A proline in a loop near the end of the target chain sits among the aromatic side chains of our starting binder. The target is a WG repeat-containing protein from an unclassified Leptolyngbya, possibly just one domain of it, and the binder is a nanobody. Every structure and outcome here is a computed prediction, and none comes from an experiment.

Here is the target: MPVTATKDIAIDESGYVRDYGTIMGQIDSSGYVRDAYGSIVGRIDSVGYVRSADDAIIGQLDSSGYIRNSDGSIVAQIDSSGYLRDGSGNRVTSNPVSPNLALFLTFFQ

And here is the starting nanobody: EVQLVESGGGLVQAGGSLRLSCVASGIIVSNHDLAWYRQPPGNERDWVATIIGVMTYYADSVKGRFTVSRDNAKNTLYLQMNSLEPEDTATYYCWDYNSQIWGQGTLVTVSS

A model of the two together, with the target as the first chain:
């Protein structure tokens, strides 16, 4: 049976996303998302839209904390305590997450 | 070592105001994504407000009454709380998303 692990993921002030110190990627100040190898894999804008490297919308975070894929179905949520929940409602982070980190974990990991 | 120290809590009558402070050391407040959370008695911590760059975000329950801000010269995060209600009674914590450090908390009690 799979074991659900609480992720200890952080994003530093330069936008690097780390899992126990290992760089998973980066979100820069303009919203461009890079993978662990430095390649641009997408973009997150200031109103919560998420785009692929080809500029297609692949997701959205709404004002109620729901994270939706491109067809509008809910795939994750930032709950009222600030934790990321997956599509089954399970908390997947051990600490509160910022909107950008939540979108990174949902769409780009 | 990163430290966040909250102050300014206390007992206040409903309708009153308080300003909470969170003084940081080991980080530069202007470079970090910061938030206020609160823990009502017997409950889990709830998100209150977040400041990222110049943008501020608020839980629906506090919109229009609370304002998050920072003073970079004092390396301090503030929460101005107006029109306080008994439901605002909680221990208030500052949170640094980037260093993942909580402050120790400051208790706010709003009496009717």
């Amino acid at each position: 049976m799979p074991v659900t692990a609480t992720k200890d993921i952080a994003i530093d002030e330069s936008g690097y996303v780390r899992d126990y110190g290992t760089i998973m990627g980066q979100i820069d100040s303009s919203g461009y998302v890079r993978d662990a190898y430095g390649s641009i894999v997408g973009r997150i804008d200031s109103v919560g839209y998420v785009r692929s490297a080809d500029d297609a919308i692949i997701g959205q975070l709404d004002s109620s904390g729901y994270i939706r894929n491109s067809d509008g179905s809910i795939v994750a949520q930032i709950d009222s305590s600030g934790y990321l929940r997956d599509g089954s409602g399970n908390r997947v982070t051990s600490n509160p997450v910022s909107p950008n980190l939540a979108l990174f974990l949902t769409f780009f990991q | 070592e990163v430290q966040l120290v909250e102050s300014g809590g206390g007992l206040v009558q409903a309708g009153g105001s308080l300003r909470l402070s969170c003084v940081a050391s080991g980080i530069i407040v202007s470079n970090h994504d910061l938030a206020w959370y609160r823990q009502p008695p017997g409950n889990e911590r709830d998100w209150v407000a977040t400041i990222i760059g110049v943008m501020t975000y608020y839980a629906d329950s506090v919109k229009g009454r609370f304002t998050v801000s920072r003073d970079n010269a004092k390396n301090t995060l503030y929460l101005q709380m107006n029109s306080l209600e008994p439901e605002d009674t909680a221990t208030y914590y500052c949170w640094d998303y980037n260093s993942q450090i909580w402050g120790q908390g400051t208790l706010v009690t709003v009496s009717s």

We number straight along each chain, without an antibody scheme. That proline is the target's Pro96, and the binder's Tyr37, Trp95, Tyr97 and Trp102 rest against it. Nearby, Asn98 and Gln100 in the binder's CDR3 hydrogen bond to the target backbone, while framework residues meet the target's Ser80, Ser81 and Arg91.

We begin with N31R in CDR1 plus N98S and Q100Y in CDR3, and predicted binding falls far below that of the start. Binder Asn31 only grazes target Glu13, but Asn98 bonds to the backbone of target Ile11 and Asp12, and Gln100 to that of Ile9. The variant has no reliable pose. Losing those amides could explain it, though we cannot single out one mutation.

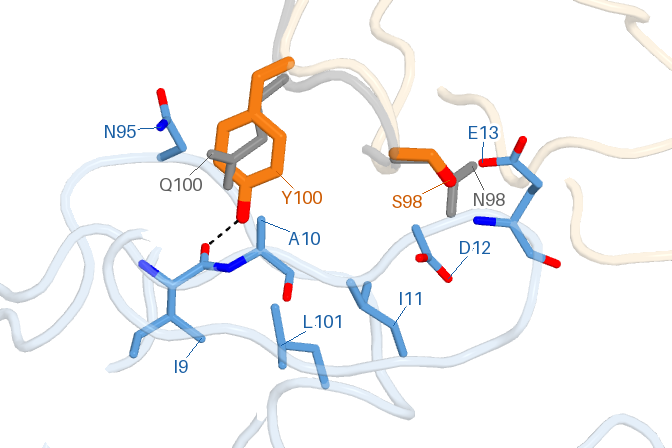
Q100Y and N98S near target Ile9, Ile11, Asp12 and Asn95, with old side chains gray, new ones orange and target residues blue. In every panel, a dashed line is a polar contact in that particular model; the description keeps to bonds found in a majority of the models.

Together, I52R in CDR2 and W95F and Y97R in CDR3 are expected to lower affinity sharply. Ile52 brushes target Pro99, while Trp95 and Tyr97 cover the target loop from Asn95 to Ser98. The model can no longer place the binder with confidence. Arginines may suit this uncharged loop poorly, but again the mutations come as a group.

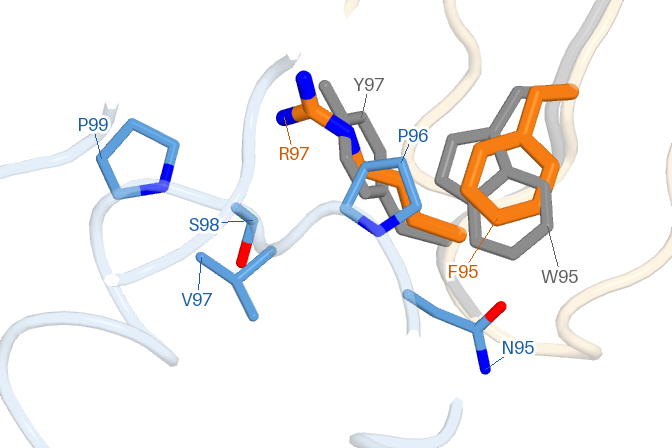
Y97R and W95F, laid onto the earlier pose, beside target Asn95 to Pro99.

The W95H change, on its own, badly hurts predicted binding. Tryptophan lies against target Asn95 and Pro96, and with histidine no dependable pose emerges. Proline stacks well on broad aromatic faces, so this ring is probably too small or too polar.

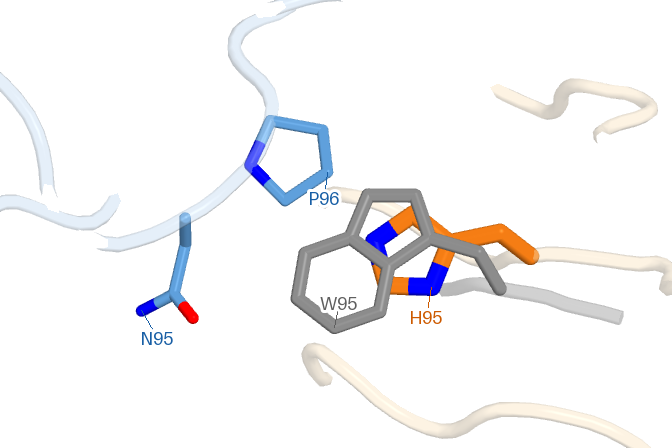
W95H beside target Asn95 and Pro96.

Next we examine Y57M in CDR2, and the result is a predicted gain over the start. The tyrosine has no lasting contact with the target, whereas methionine reaches target Pro99, and the binder's Met55 now meets target Ser46. A flexible, nonpolar chain seems to settle more easily against this proline. We carry Y57M forward.

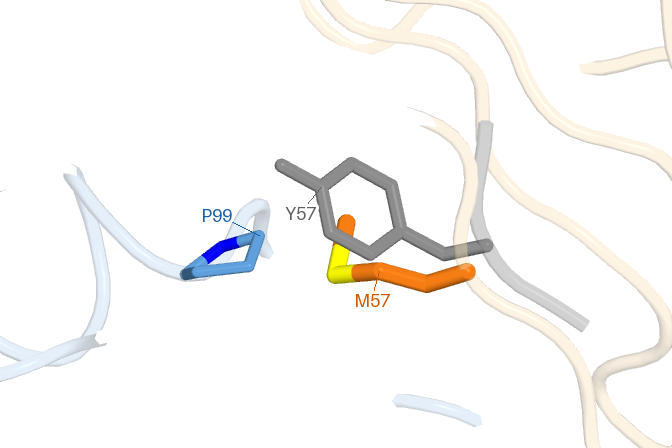
Y57M beside target Pro99.

D33F in CDR1 is expected to weaken binding greatly against this new best design. Asp33 only skims target Ser98, yet the phenylalanine variant finds no convincing pose. Perhaps a bulky, oily ring does not fit this polar spot.

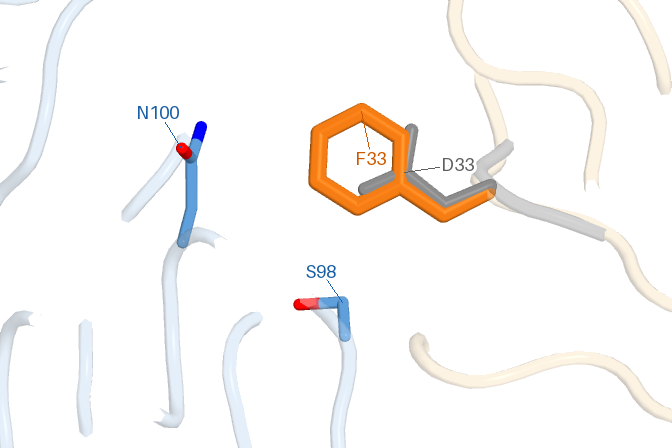
D33F, laid onto the earlier pose, near target Ser98 and Asn100.

The I52D change hurts modelled binding. Isoleucine rests on target Pro99, while aspartate moves to Asn100 and hydrogen bonds to its backbone. The pose shifts: binder His32, Thr50 and Val54 gain contacts with target Glu13, Pro99 and Ile44, respectively. But binder Glu44 loses its salt bridge to Arg91, Trp95 leaves Asn95, and Gln100 leaves Ala10. In this setting, the exchange apparently does not pay.

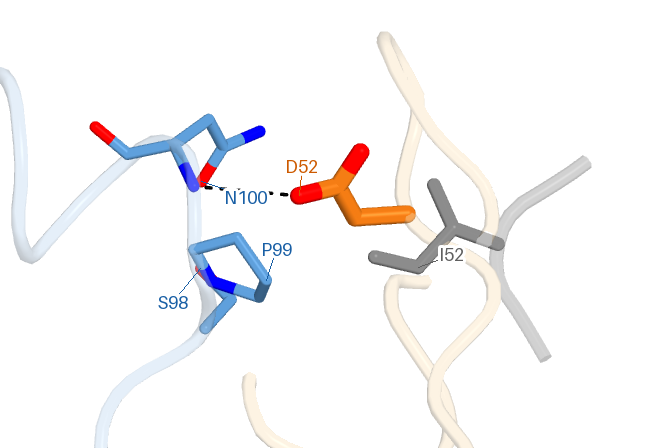
I52D beside target Ser98, Pro99 and Asn100.

When we try W95M, the result is a large predicted loss relative to the best design so far. The tryptophan's contacts with target Asn95 and Pro96 give way to an uncertain pose. Methionine is nonpolar but has no flat face, which suggests that hydrophobicity alone is not enough.

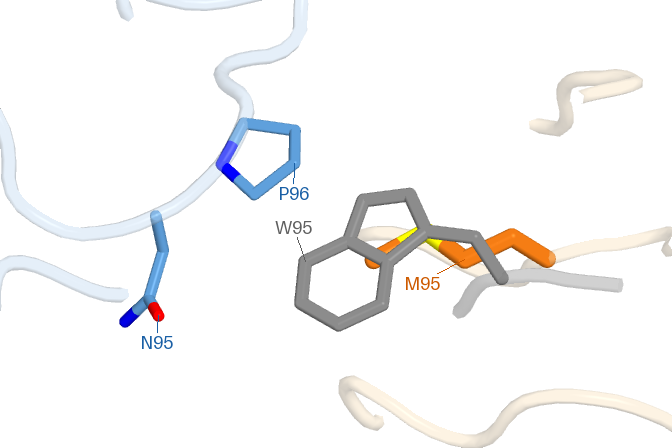
W95M beside target Asn95 and Pro96.

Y97F in the binder is expected to lower affinity steeply. Phenylalanine touches the same target residues as tyrosine, Pro96, Val97 and Ser98, while over in CDR2, Met55 loses target Ser46 and Met57 loses Pro99. The missing hydroxyl may help seat the binder, but the local contacts do not show how.

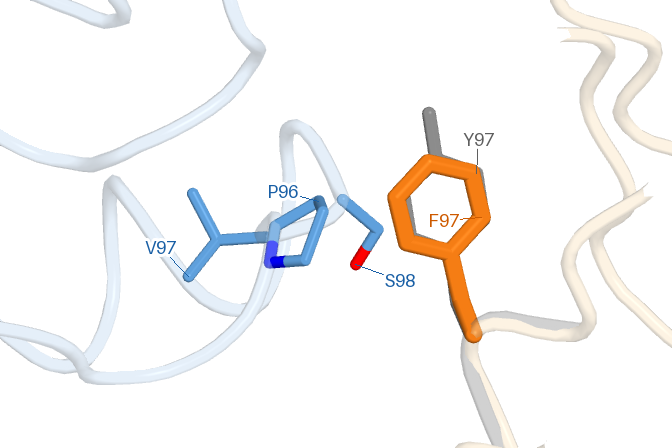
Y97F beside target Pro96, Val97 and Ser98.

The N31D change hurts predicted binding. Either side chain only grazes target Glu13, and again the binder's Met55 and Met57 lose their hold on Ser46 and Pro99. Repulsion between the acids is conceivable, but so faint a contact is weak evidence.

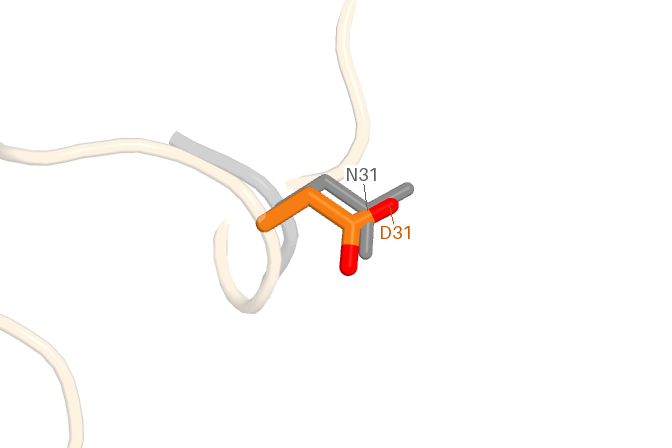
N31D, with no target residue close enough to be drawn.

For G53Q in CDR2, the computed result is a large loss. Neither glycine nor glutamine makes steady contact with the target, so the contacts offer no explanation. Glycine permits unusual backbone angles, which the loop may need with its present neighbours.

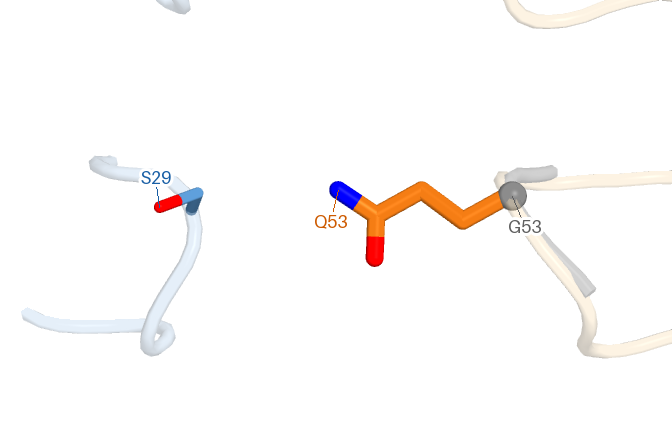
G53Q near target Ser29.

W95A is expected to reduce affinity drastically. Alanine removes the ring that covers target Asn95 and Pro96, and no trustworthy pose remains. With histidine and methionine faring similarly, we infer that this position needs a large aromatic surface.

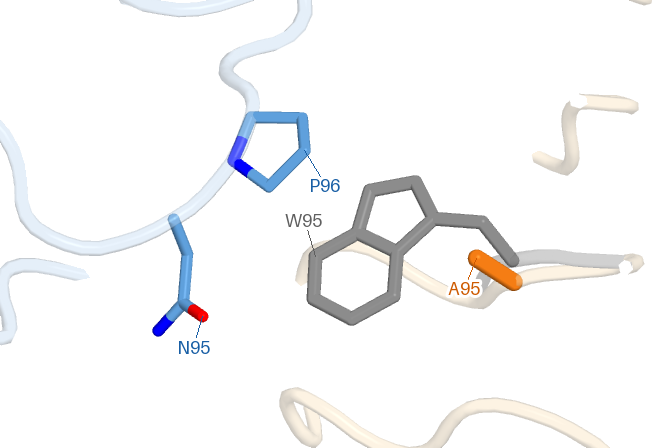
W95A, laid onto the earlier pose, beside target Asn95 and Pro96.

The N98K change severely hurts modelled binding. Asparagine hydrogen bonds to the backbone of target Ile11 and Asp12, while the lysine variant cannot be placed reliably. A positive charge might look attractive near Asp12 and Glu13, but it apparently cannot replace a short amide.

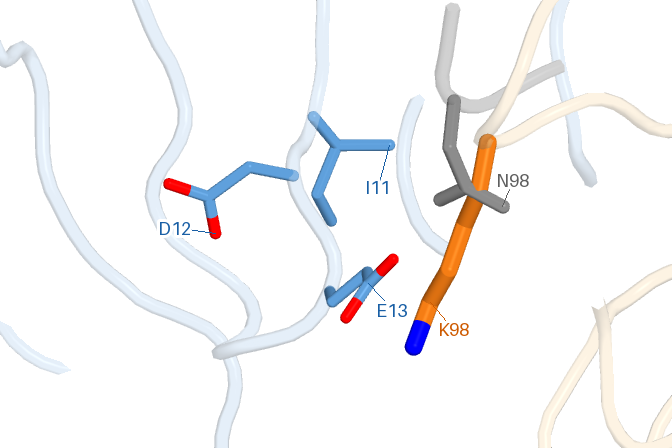
N98K beside target Ile11, Asp12 and Glu13.

We then examine N98Q, and the result is a large predicted loss. Glutamine keeps the amide and adds just one methylene, yet the pose that holds binder Asn98 against target Ile11 and Asp12 becomes uncertain. Those backbone hydrogen bonds seem to demand an exact reach.

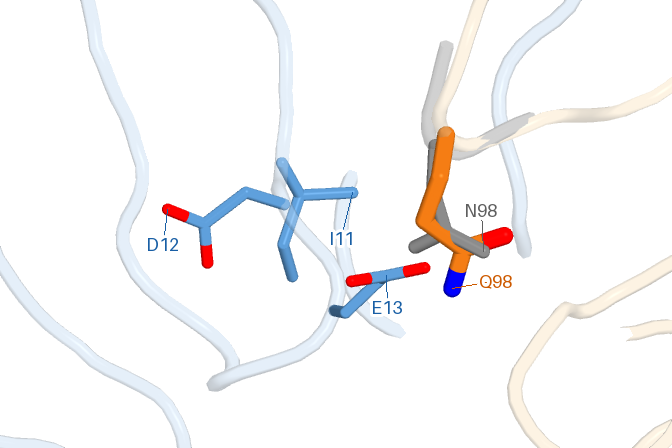
N98Q beside target Ile11, Asp12 and Glu13.

I52D, G53Q and V54I, made together in CDR2, are expected to raise affinity. Asp52 again trades target Pro99 for Asn100 and its backbone, and Gln53 lightly touches Ser29 and Asn100. Where Val54 has no steady contact, Ile54 nestles against target Gly31, Ile44, Asp45 and Asn100. Binder Thr50 gains Pro99, and Met55 gains Leu61 and Pro99, although Trp95 leaves Asn95 and Gln100 leaves Ala10.

Notice that I52D and G53Q each lower predicted binding alone. The larger Ile54 may fill space that makes the new arrangement worthwhile, but V54I is never tried by itself, so the credit belongs to the set. We keep all three.

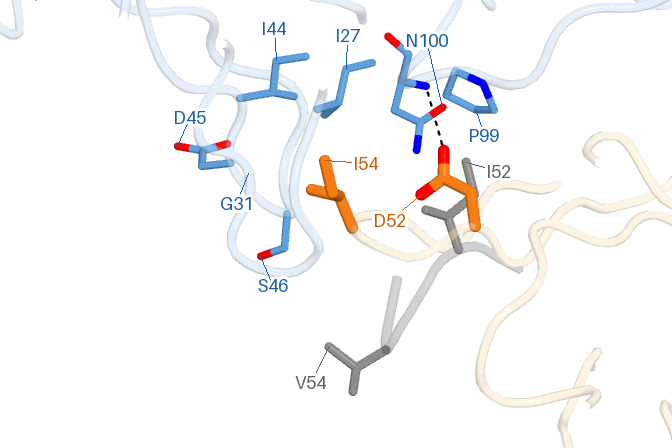
V54I and I52D, with the old binder laid onto the new pose, near target Gly31, Ile44, Asp45 and Asn100.

The T50I change in CDR2 helps predicted binding. Both side chains lie against target Pro99, but isoleucine replaces a hydroxyl with hydrocarbon, probably a better match for the proline ring. The framework gains too: binder Glu44 hydrogen bonds to target Ser81, Asp46 rests on Ser80, and Trp47 bonds to the backbone of Asp79. T50I joins the best design so far.

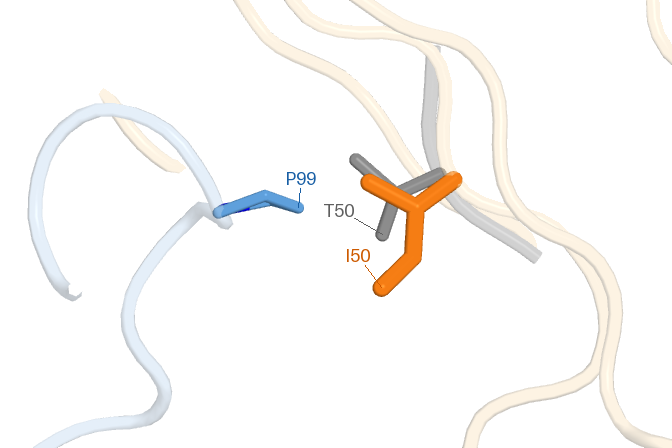
T50I beside target Pro99.

We examine N31D in this new background, and the result is predicted parity with the best design so far. Position 31 still only brushes target Glu13, and the binder's His32 loses its hydrogen bond to that residue. The earlier penalty evidently depends on context, but with no gain we keep asparagine.

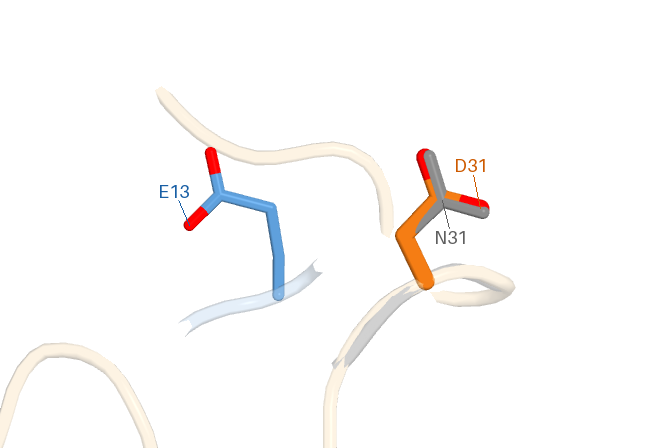
N31D near target Glu13.

I54T and M55H in CDR2, with Q100T in CDR3, are expected to lower affinity. Thr54 hydrogen bonds to target Asn100 and touches Ser46, but gives up Gly31 and Ile44. His55 bonds to the backbone of target Asp45 but leaves Gly48. Thr100 still touches target Asn95, without the hydrogen bond that glutamine makes there by now. The salt bridge to Arg91 and the binder's Trp95 contact with Asn95 return, while binder Asp33, Gln53 and Met57 lose Ser98, Ser29 and Leu61, respectively. The new polar contacts may not repay the lost packing, though we cannot separate the mutations.

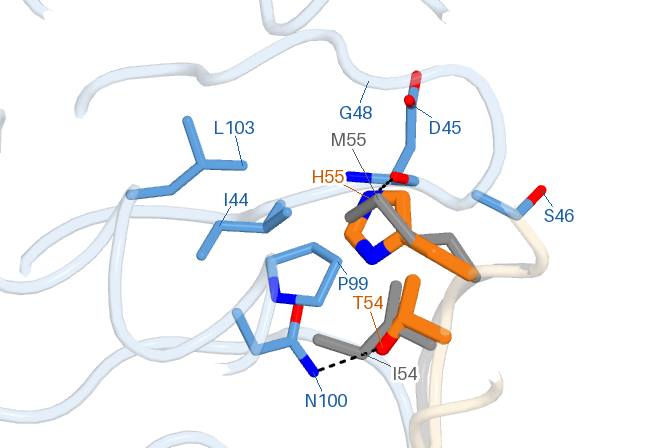
M55H and I54T near target Ile44, Asp45, Ser46, Gly48, Pro99 and Asn100.

The Y97H change is about neutral for predicted binding. Histidine gives up target Pro96 but stays against Val97 and Ser98 and hydrogen bonds to their backbone. Binder Tyr37 moves from Ser81 to Gly82, and Trp95 regains Asn95. Recalling Y97F, we might infer that this position prefers a ring with a polar group, although the backgrounds differ. Tyrosine stays.

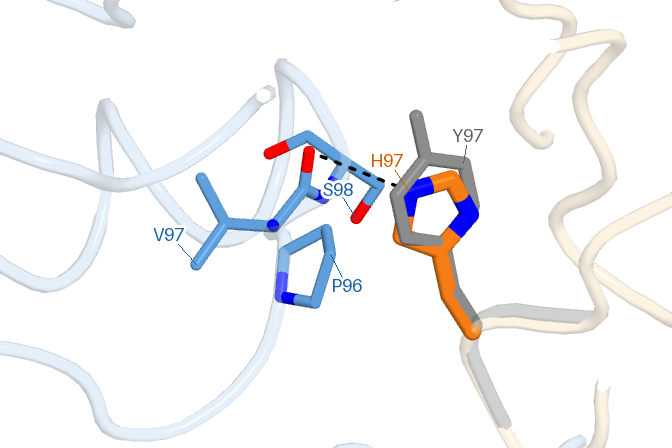
Y97H beside target Pro96, Val97 and Ser98.

So the best design overall carries T50I, I52D, G53Q, V54I and Y57M, all in CDR2. It is predicted to bind far better than the start, with a confidently modelled interface.

Here is its sequence: EVQLVESGGGLVQAGGSLRLSCVASGIIVSNHDLAWYRQPPGNERDWVAIIDQIMTMYADSVKGRFTVSRDNAKNTLYLQMNSLEPEDTATYYCWDYNSQIWGQGTLVTVSS

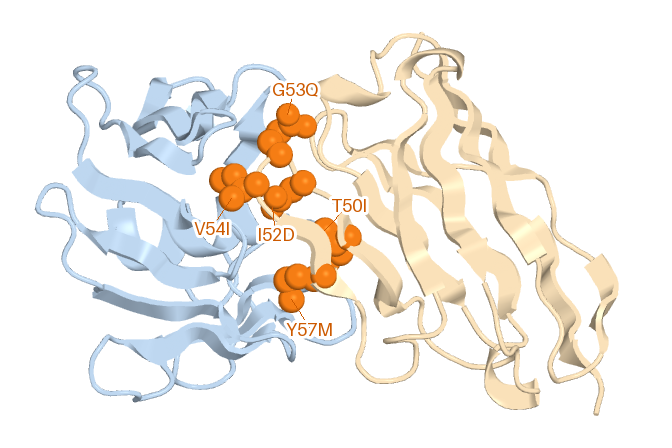
The whole final complex, with the target pale blue, the binder pale orange and side chains that differ from the start as orange spheres.

What, then, does this target want? The predictions favor a broad aromatic face against its Pro96, supplied by binder Trp95, with tyrosine or histidine at position 97 along the same loop. They favor the short amide of binder Asn98 against the backbone of target Ile11 and Asp12. Around target Pro99 they favor nonpolar side chains, as in binder Ile50, Met55 and Met57. Binder Asp52, Gln53 and Ile54 work as a set, with the aspartate bonding to target Asn100 and the isoleucine reaching Ile44. Polar framework contacts with target Ser63, Ser64, Ser80 and Ser81 complete the modelled interface, though no trial mutates those binder residues.

The predictions argue against shrinking the binder's Trp95, lengthening Asn98, putting phenylalanine at 33 or 97, and making I52D or G53Q alone. They also disfavor the combined polar replacements at 54, 55 and 100, a reminder that new hydrogen bonds need not make up for a close fit.